The target was an exo-alpha-sialidase from Actinomycetes, or possibly a single domain of it.

Target sequence: MPWPGSGDPYNAVVGLDDGRRVAMHYRRGKGLYEQHSSGQAGGWTEPRLIYGTKTEACQGIHLRAFGGTVAAIADFGQYCSDGEPPMESVAAVAAGNLRSWDLNLRRSFDGWERVSAGEDGTEITFRRGSSTLVWRRSGGFSK

Starting nanobody, numbered sequentially along the chain: QVQLQESGGGLVQPGGSLRLSCAASGTTYDLFLMGWYRQAPGKERELVASIFSGGITNYAESVEGRFTISRDNVKNTLYLQMNSLKPEDTAMYYCRDEFTLSWGQGTQVTVSS

Structure prediction before any mutation:
């Protein structure tokens, strides 16, 4: 019977329609890493630090695939283990060959709750209550 | 930093089975993503199967349904159960810790009548 790897729930993996997989892993004291596979027989890429932080991970990583686009929600803060809200609310998106991740950081925000996409993954919407954040393939996150 | 040691290879007839093991040591953190790879003579090393700490697995199409990857986190050991072996499964088999990019030394599997 397989065990969870660490006592840390901050690993996530998602599969894309073309057979690729994307994995994210939080490392204490370093931040959020990403790796992906290139397909059926392809191996995994070298780990890439996509968001550096020395603060704690507050909740698990939410990782979703929409066609060839991958979206992530991850939250960090100094006192999350004490039940404090996050200080760093991260939304992240990659598309295409997955070589580049667009990130949006919000402070003084309790983290995104949901992520959704249009039919082909060219627009990704993050939501918390009435708050929204939109990523578009043509231009990234709206300023 | 992590050290990986494979065992369990050998010579087997077509249709037979083997179970490979990979013992991991020298790590201070949990191994979250592990894989088995193989390299046949004259070919590039290819991913055979991977397993995440949560138990989710991924297989190459050529082995799906015949091979099973598993892990024992108490023993820090990765396994590959290989059933219904075919001559094209002949290769040197390697385990890998995908985060540190560390390789084992390999164990030979030969499928021949």
């Amino acid at each position: 019977m397989p065990w969870p790897g660490s006592g840390d729930p901050y690993n996530a993996v998602v599969g894309l329609d073309d057979g690729r997989r994307v994995a994210m892993h939080y490392r204490r004291g370093k931040g959020l890493y990403e790796q992906h596979s290139s397909g059926q027989a392809g191996g995994w890429t070298e780990p890439r630090l996509i968001y550096g932080t020395k603060t704690e991970a507050c909740q698990g990583i939410h990782l979703r695939a929409f066609g060839g686009t991958v979206a992530a929600i991850a939250d960090f803060g100094q006192y999350c283990s004490d039940g404090e809200p996050p200080m760093e609310s991260v939304a992240a998106v990659a598309a295409g060959n997955l070589r580049s991740w667009d990130l949006n950081l919000r402070r003084s925000f309790d983290g995104w709750e949901r992520v959704s996409a249009g039919e082909d993954g060219t627009e990704i919407t993050f939501r918390r209550g009435s708050s929204t954040l939109v990523w578009r393939r043509s231009g990234g996150f709206s300023k | 930093q992590v050290q990986l040691q494979e065992s369990g290879g050998g010579l087997v007839q077509p249709g037979g089975s083997l179970r490979l093991s990979c013992a991991a040591s020298g790590t201070t953190y949990d191994l979250f993503l592990m894989g088995w790879y193989r390299q046949a003579p004259g070919k590039e090393r290819e991913l055979v199967a991977s397993i995440f700490s949560g138990g989710i697995t991924n297989y190459a199409e050529s082995v799906e349904g015949r091979f099973t990857i598993s892990r024992d986190n108490v023993k820090n050991t990765l396994y590959l159960q290989m059933n219904s072996l075919k001559p094209e499964d002949t290769a040197m088999y390697y385990c890998r810790d995908e985060f540190t990019l560390s390789w084992g030394q390999g164990t030979q599997v030969t499928v021949s009548s």

All structures and outcomes described here were computed rather than measured, and they remain unverified predictions.

## Step 1: F99M

The replacement F99M was predicted to weaken binding. In the parent, the best design so far, Phe99 of CDR3 lay against the target's His25, Arg27, Tyr33 and Pro47. With methionine, no reliable complex emerged. A flexible chain probably could not reproduce the broad, flat contact of the ring, and Phe99 was kept.

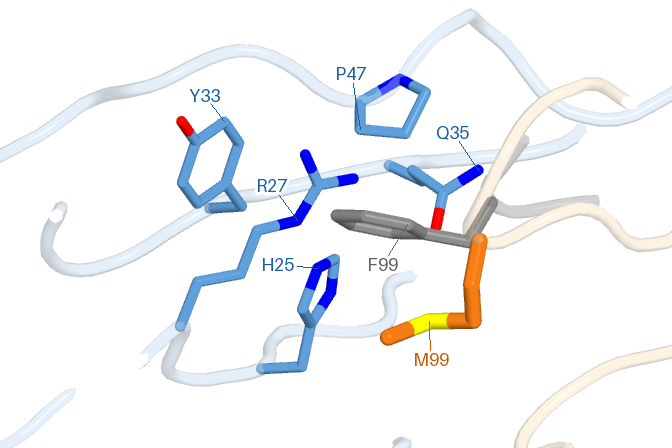
F99M near target His25, Arg27, Tyr33 and Pro47, with the old side chain gray, the new one orange and target residues blue. Here and below, any dashes link polar atoms that lie close in one sampled model; the discussion ignores those that don't recur across predictions.

## Step 2: F32H/S53V

Computed binding fell sharply with F32H/S53V. Phe32 in CDR1 had rested against target Asn11, Ala23 and His25, while Ser53 in CDR2 had hydrogen-bonded to Asn11. Histidine offered a smaller, more polar ring, and valine lacked the serine hydroxyl. Either could explain why the variant had no dependable placement.

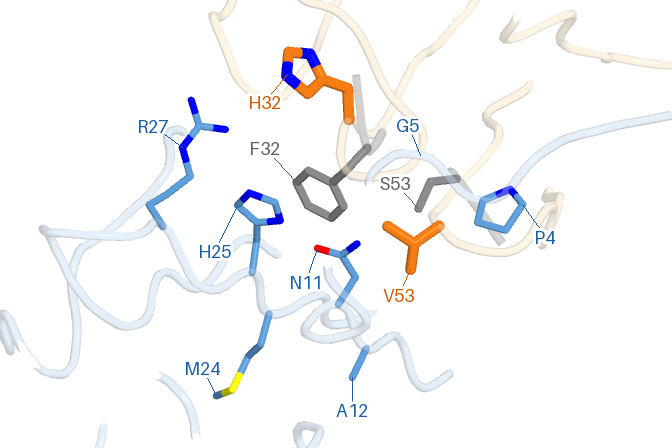
F32H/S53V laid onto the parent's pose, near target Asn11, His25 and Arg27.

## Step 3: F32L/T57P

The modelled interaction became weaker with F32L/T57P, and the binding geometry was uncertain. Leucine removed the aromatic ring beside target Asn11, Ala23 and His25. Thr57 had made no persistent contact with the target, but proline could have distorted the CDR2 backbone, so the loss could not be assigned to position 32 alone.

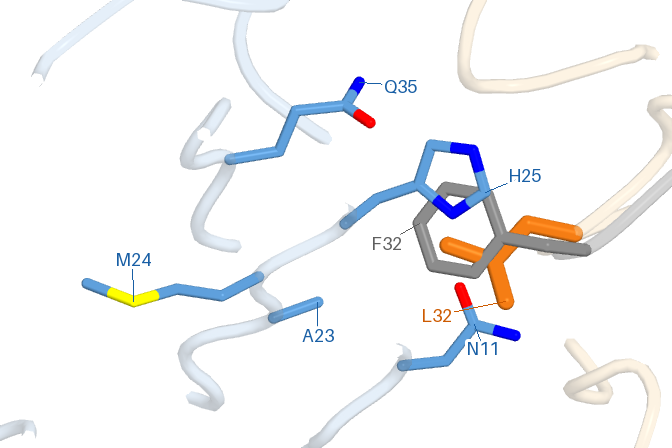
F32L laid onto the parent's pose, near target Asn11, Ala23 and His25.

## Step 4: S50Q

S50Q had a strongly negative predicted effect. Ser50 in CDR2 had only grazed target Trp44, yet the glutamine variant could not be positioned reliably. The space beside the tryptophan may have been too tight for a longer side chain.

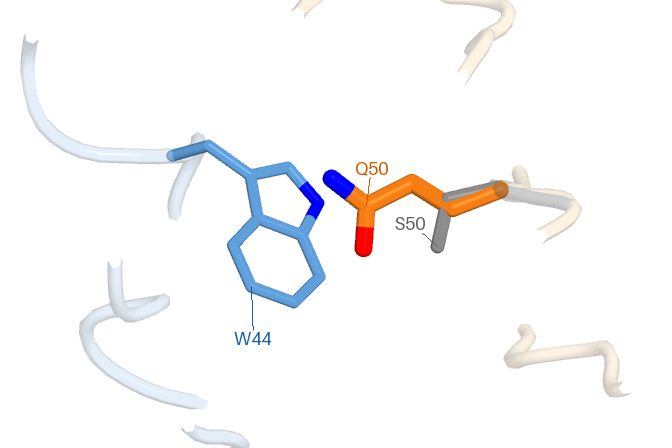
S50Q laid onto the parent's pose, beside target Trp44.

## Step 5: F32Y

F32Y was predicted to strengthen binding, and the variant became the parent. Tyr32 kept the phenylalanine's contacts with target Asn11 and His25, gave up that with Ala23, and formed a hydrogen bond to Gln35. The gain plausibly came from preserving the ring while adding a hydroxyl within reach of a polar partner.

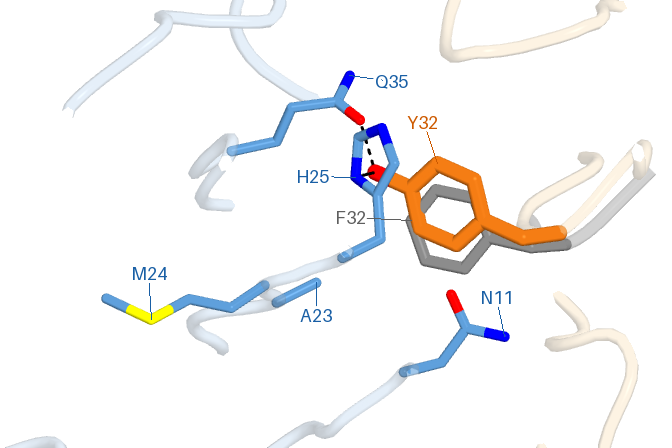
F32Y among target Asn11, Ala23, His25 and Gln35.

## Step 6: Y29D/R96F

With Y29D/R96F, computed binding went down steeply. Tyr29 in CDR1 had leaned against target Arg27, and Arg96 in CDR3 had brushed Trp44. Aspartate might in principle pair with Arg27, but it removed the ring, while phenylalanine removed the charge at position 96. No credible complex was obtained, and the two effects could not be separated.

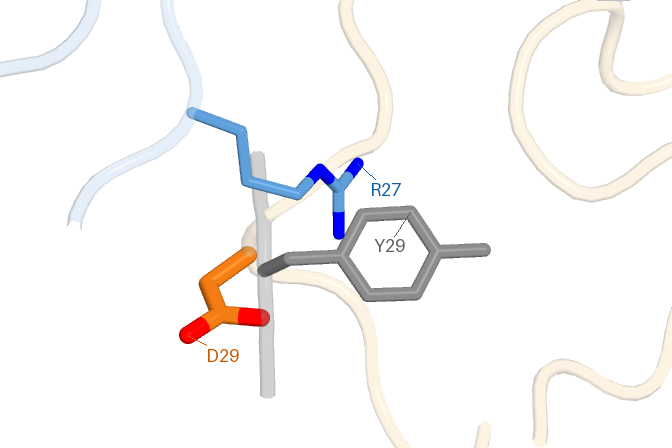
Y29D laid onto the parent's pose, beside target Arg27.

## Step 7: Y32R/F99I

The modelled interaction was much weaker after Y32R/F99I, with no well-defined binding mode. The pair removed both rings that had met target His25, including the tyrosine bonded to Gln35. Arginine also brought positive charge near target Arg27, and branched isoleucine was probably a poor substitute for the flat face of Phe99.

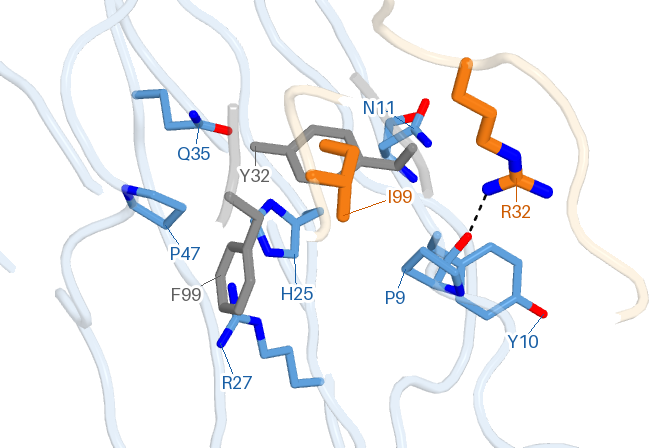
Y32R/F99I near target Asn11, His25, Arg27, Gln35 and Pro47.

## Step 8: S50R

S50R was predicted to weaken binding greatly. In the current parent, Ser50 hydrogen-bonded to target Trp44, whereas the arginine variant had no trustworthy pose. Together with the glutamine result, this suggested that long side chains did not fit here.

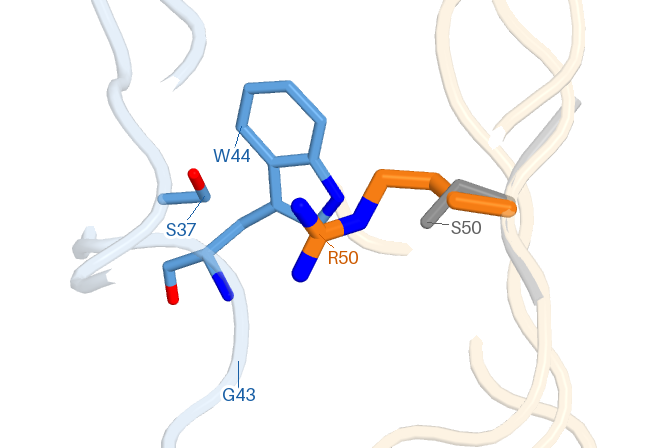
S50R laid onto the parent's pose, near target Ser37, Gly43 and Trp44.

## Step 9: R96I

The predicted effect of R96I was large and negative, leaving the complex poorly defined. The marginal contact between Arg96 and target Trp44 did not explain so great a loss. A long, charged residue here may instead have helped to organize the nanobody's own CDR3.

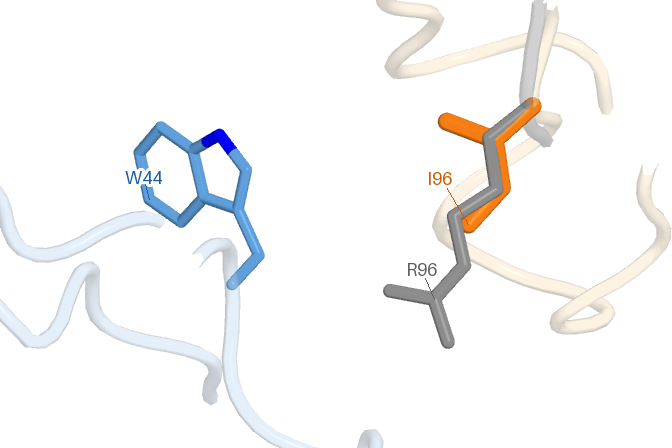
R96I laid onto the parent's pose, beside target Trp44.

## Step 10: F99Q/L101V

F99Q/L101V lowered computed binding substantially, and no convincing arrangement was found. Glutamine replaced the ring that had spanned target His25, Arg27, Tyr33 and Pro47, and valine shortened the CDR3 side chain lying along Glu46 and Pro47. The result agreed with a need for Phe99, although valine may have contributed.

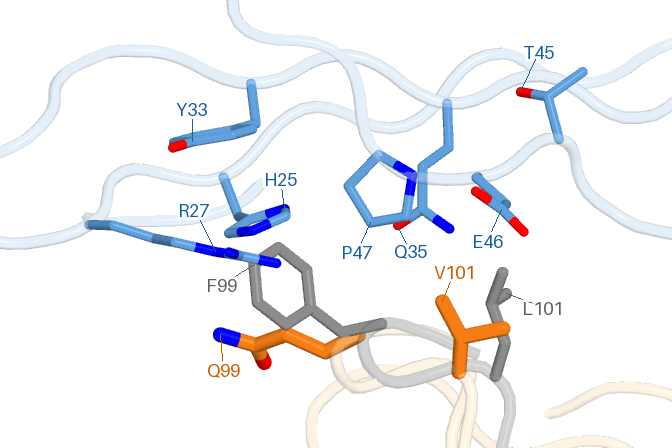
F99Q/L101V near target His25, Arg27, Tyr33, Glu46 and Pro47.

## Step 11: Y29W/L33F

Y29W/L33F made the modelled interaction far weaker. Both replacements enlarged CDR1 residues already in contact with the target, Tyr29 with Arg27 and Leu33 with Trp44. Crowding at either site could account for the lack of a reliable pose.

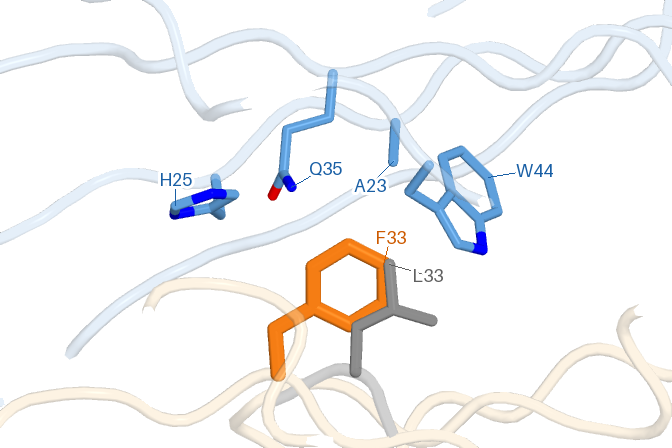
L33F near target Ala23, His25, Gln35 and Trp44.

## Step 12: N58H/L101Q

N58H/L101Q was predicted to strengthen binding greatly, and both replacements were carried forward. In CDR2, Asn58 had hydrogen-bonded to target Arg21, whereas His58 lay against it. Gln101 retained the leucine's contact with target Glu46 but not with Pro47. An imidazole can stack with arginine, and an amide may suit an acidic neighbor better than leucine does. The contacts did not clearly account for the size of the gain, however, and neither replacement was tested alone.

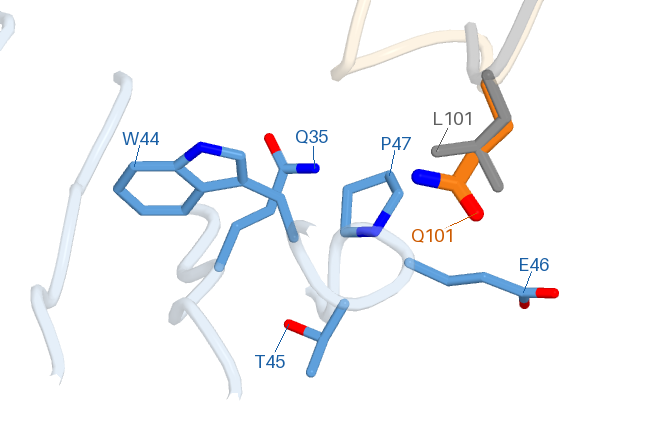
L101Q near target Thr45, Glu46 and Pro47.

## Step 13: D30F/Y32R

Computed binding dropped heavily with D30F/Y32R, and the nanobody's position became uncertain. Asp30 in CDR1 had made only light contact with target Gly7, Asp8, Asn11 and His25, where phenylalanine may have been too bulky. Arginine again displaced the Tyr32 ring and its bond to Gln35, a likely but unisolated cause of the decline.

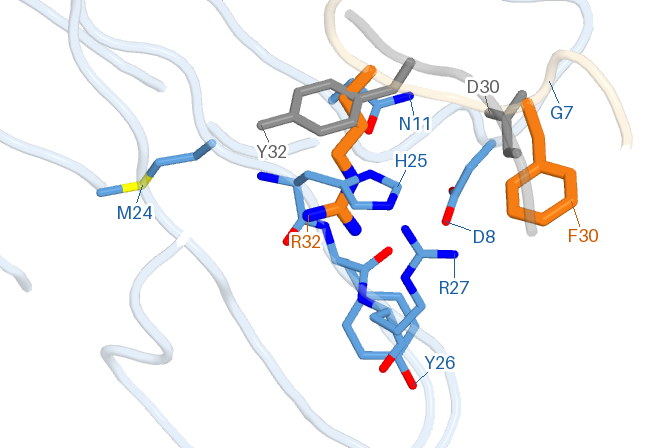
D30F/Y32R laid onto the parent's pose, near target Gly7, Asp8, Asn11 and His25.

## Step 14: S50D/R96K

The modelled interaction grew stronger with S50D/R96K, which became the new parent. Asp50 preserved the hydrogen bond to target Trp44 and added a salt bridge to Arg21. Lys96, like arginine, was positively charged and only skimmed Trp44. Elsewhere, framework Leu47 lost its backbone hydrogen bond to target Ala41 and its contacts with Gly42 and Gly43. The salt bridge, made by a side chain short enough to fit, was the most plausible source of the gain, though lysine's share was unknown.

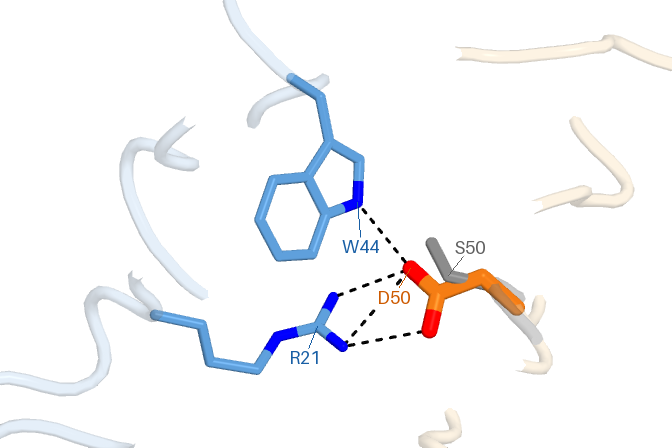
S50D with target Arg21 and Trp44.

## Step 15: L33Y/Q101R

L33Y/Q101R had a severely negative predicted effect. Leu33 had sat against target Trp44 and Gln101 against Glu46. Although arginine could have complemented the glutamate, no stable placement emerged. As in the earlier pair containing L33F, a ring at binder position 33 may have crowded the tryptophan, but arginine could also have been responsible.

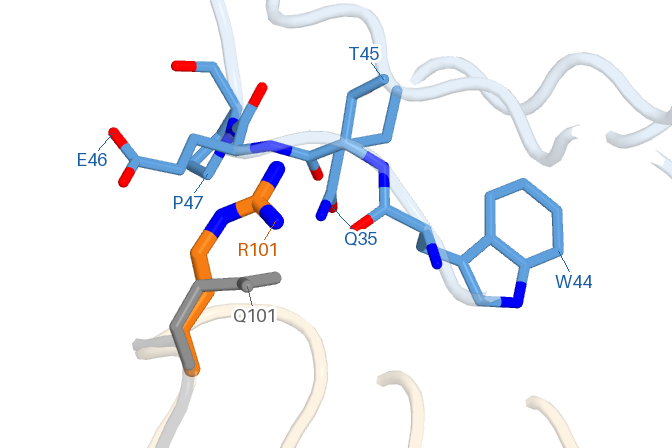
Q101R laid onto the parent's pose, near target Trp44, Glu46 and Pro47.

## Step 16: E98Y

Computed binding went down with E98Y. Tyr98 in CDR3 kept both the glutamate's backbone hydrogen bond to target Gln35 and its contact with Trp44, but other contacts changed. Binder Phe52 left Ala23 and Trp44 for Asn11 and Ala12, framework Tyr37 lost Gly43, and Leu47 gained Ala41. The larger ring appeared to unsettle the fit around Trp44 even though its own contacts survived.

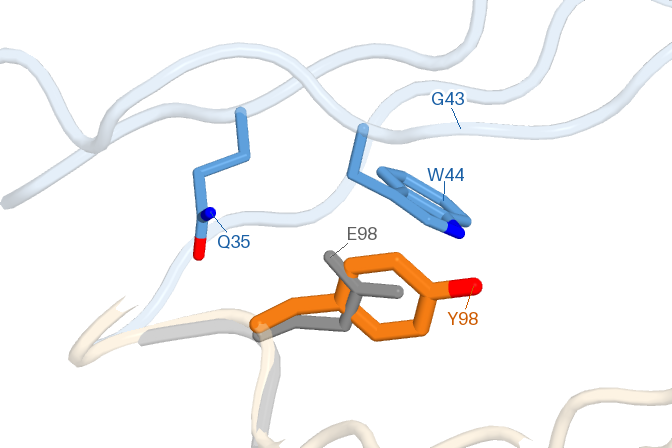
E98Y near target Gln35, Gly43 and Trp44.

## Step 17: D50N/E98Q

D50N/E98Q was predicted to weaken binding drastically, and the complex could not be modelled with confidence. Both replacements kept the shape of the side chain while removing its negative charge. Asn50 could not form the salt bridge to target Arg21. Glu98 had bonded to Gln35 through its backbone and touched Trp44, so any role for its charge was not evident from those contacts.

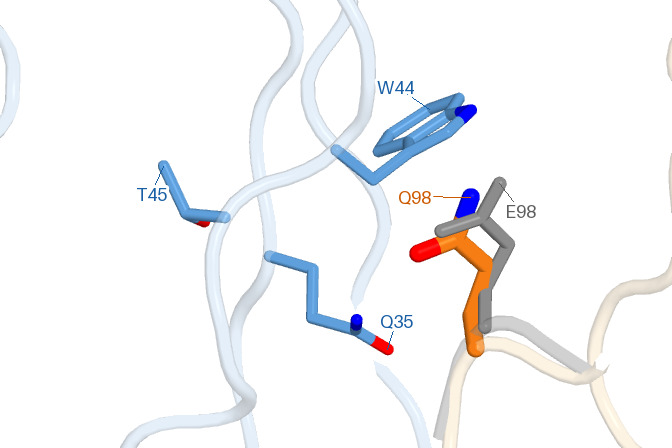
E98Q laid onto the parent's pose, near target Gln35, Trp44 and Thr45.

## Step 18: T27I/H58Y

The modelled interaction became much weaker with T27I/H58Y. Position 27 in CDR1 had no lasting target contact as either threonine or isoleucine. The nanobody shifted, however: Tyr58 only glanced off target Arg27, where His58 had rested against Arg21, and Ser53 lost its hydrogen bond to Asn11. Tyrosine may have been too large for the original site, although an indirect effect of isoleucine could not be excluded.

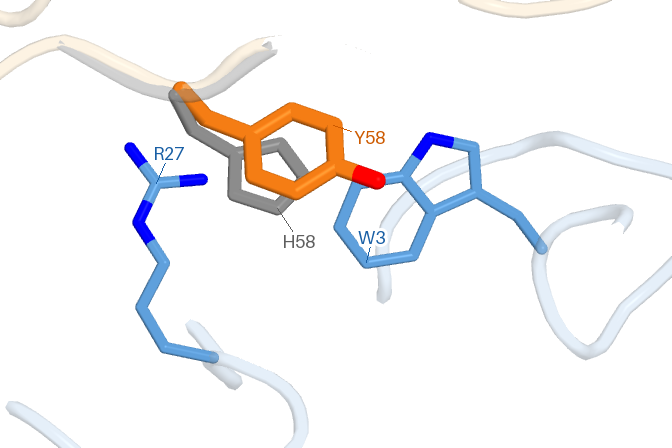
H58Y with the parent laid onto the new pose, near target Trp3 and Arg27.

## The resulting design and the target's preferences

The best design came from step 14 and carried F32Y/S50D/N58H/R96K/L101Q. Its modelled interface was confident, and its predicted binding was far stronger than that of the starting nanobody.

Final sequence: QVQLQESGGGLVQPGGSLRLSCAASGTTYDLYLMGWYRQAPGKERELVADIFSGGITHYAESVEGRFTISRDNVKNTLYLQMNSLKPEDTAMYYCKDEFTQSWGQGTQVTVSS

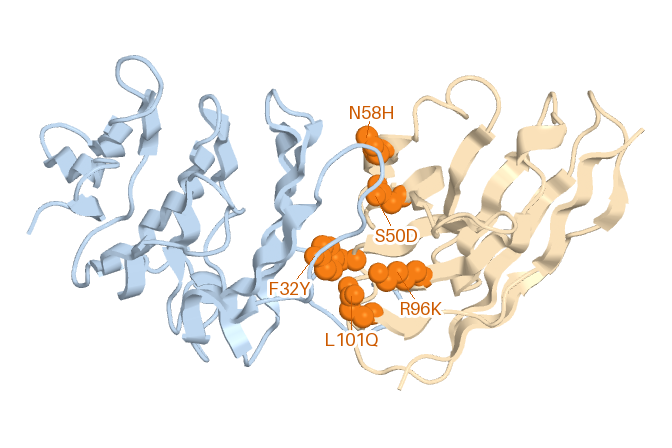
The whole final complex, with the target pale blue, the binder pale orange and side chains that differ from the start as orange spheres.

The predictions favored aromatic residues on either side of target His25: phenylalanine at binder position 99, and tyrosine at 32, where it could also bond to Gln35. Near target Arg21 and Trp44, they favored a short acidic residue at 50, with histidine at 58. Glutamine at 101 suited the Glu46 edge, although the evidence for Asp50, His58 and Gln101 came from paired replacements. Position 96 did best with lysine or arginine.

The rest of the modelled interface included binder Leu33, Phe52 and Glu98 around Trp44, Ser53 bonded to Asn11, and Tyr29 against Arg27. Phe52 and Ile56 covered target Val13, while Leu31, Met34, Arg71 and Asn76 met target Trp3, but these residues were never varied.

The predictions argued most directly against long side chains at 50, loss of the ring at 99, a hydrophobic residue at 96 and tyrosine at 98. Paired replacements also cautioned against arginine at 32, rings at 33, tyrosine at 58 and neutralizing 50 and 98 together. Overall, they favored keeping the existing aromatic contacts and adding polar partners for the target's side chains without adding bulk around Trp44.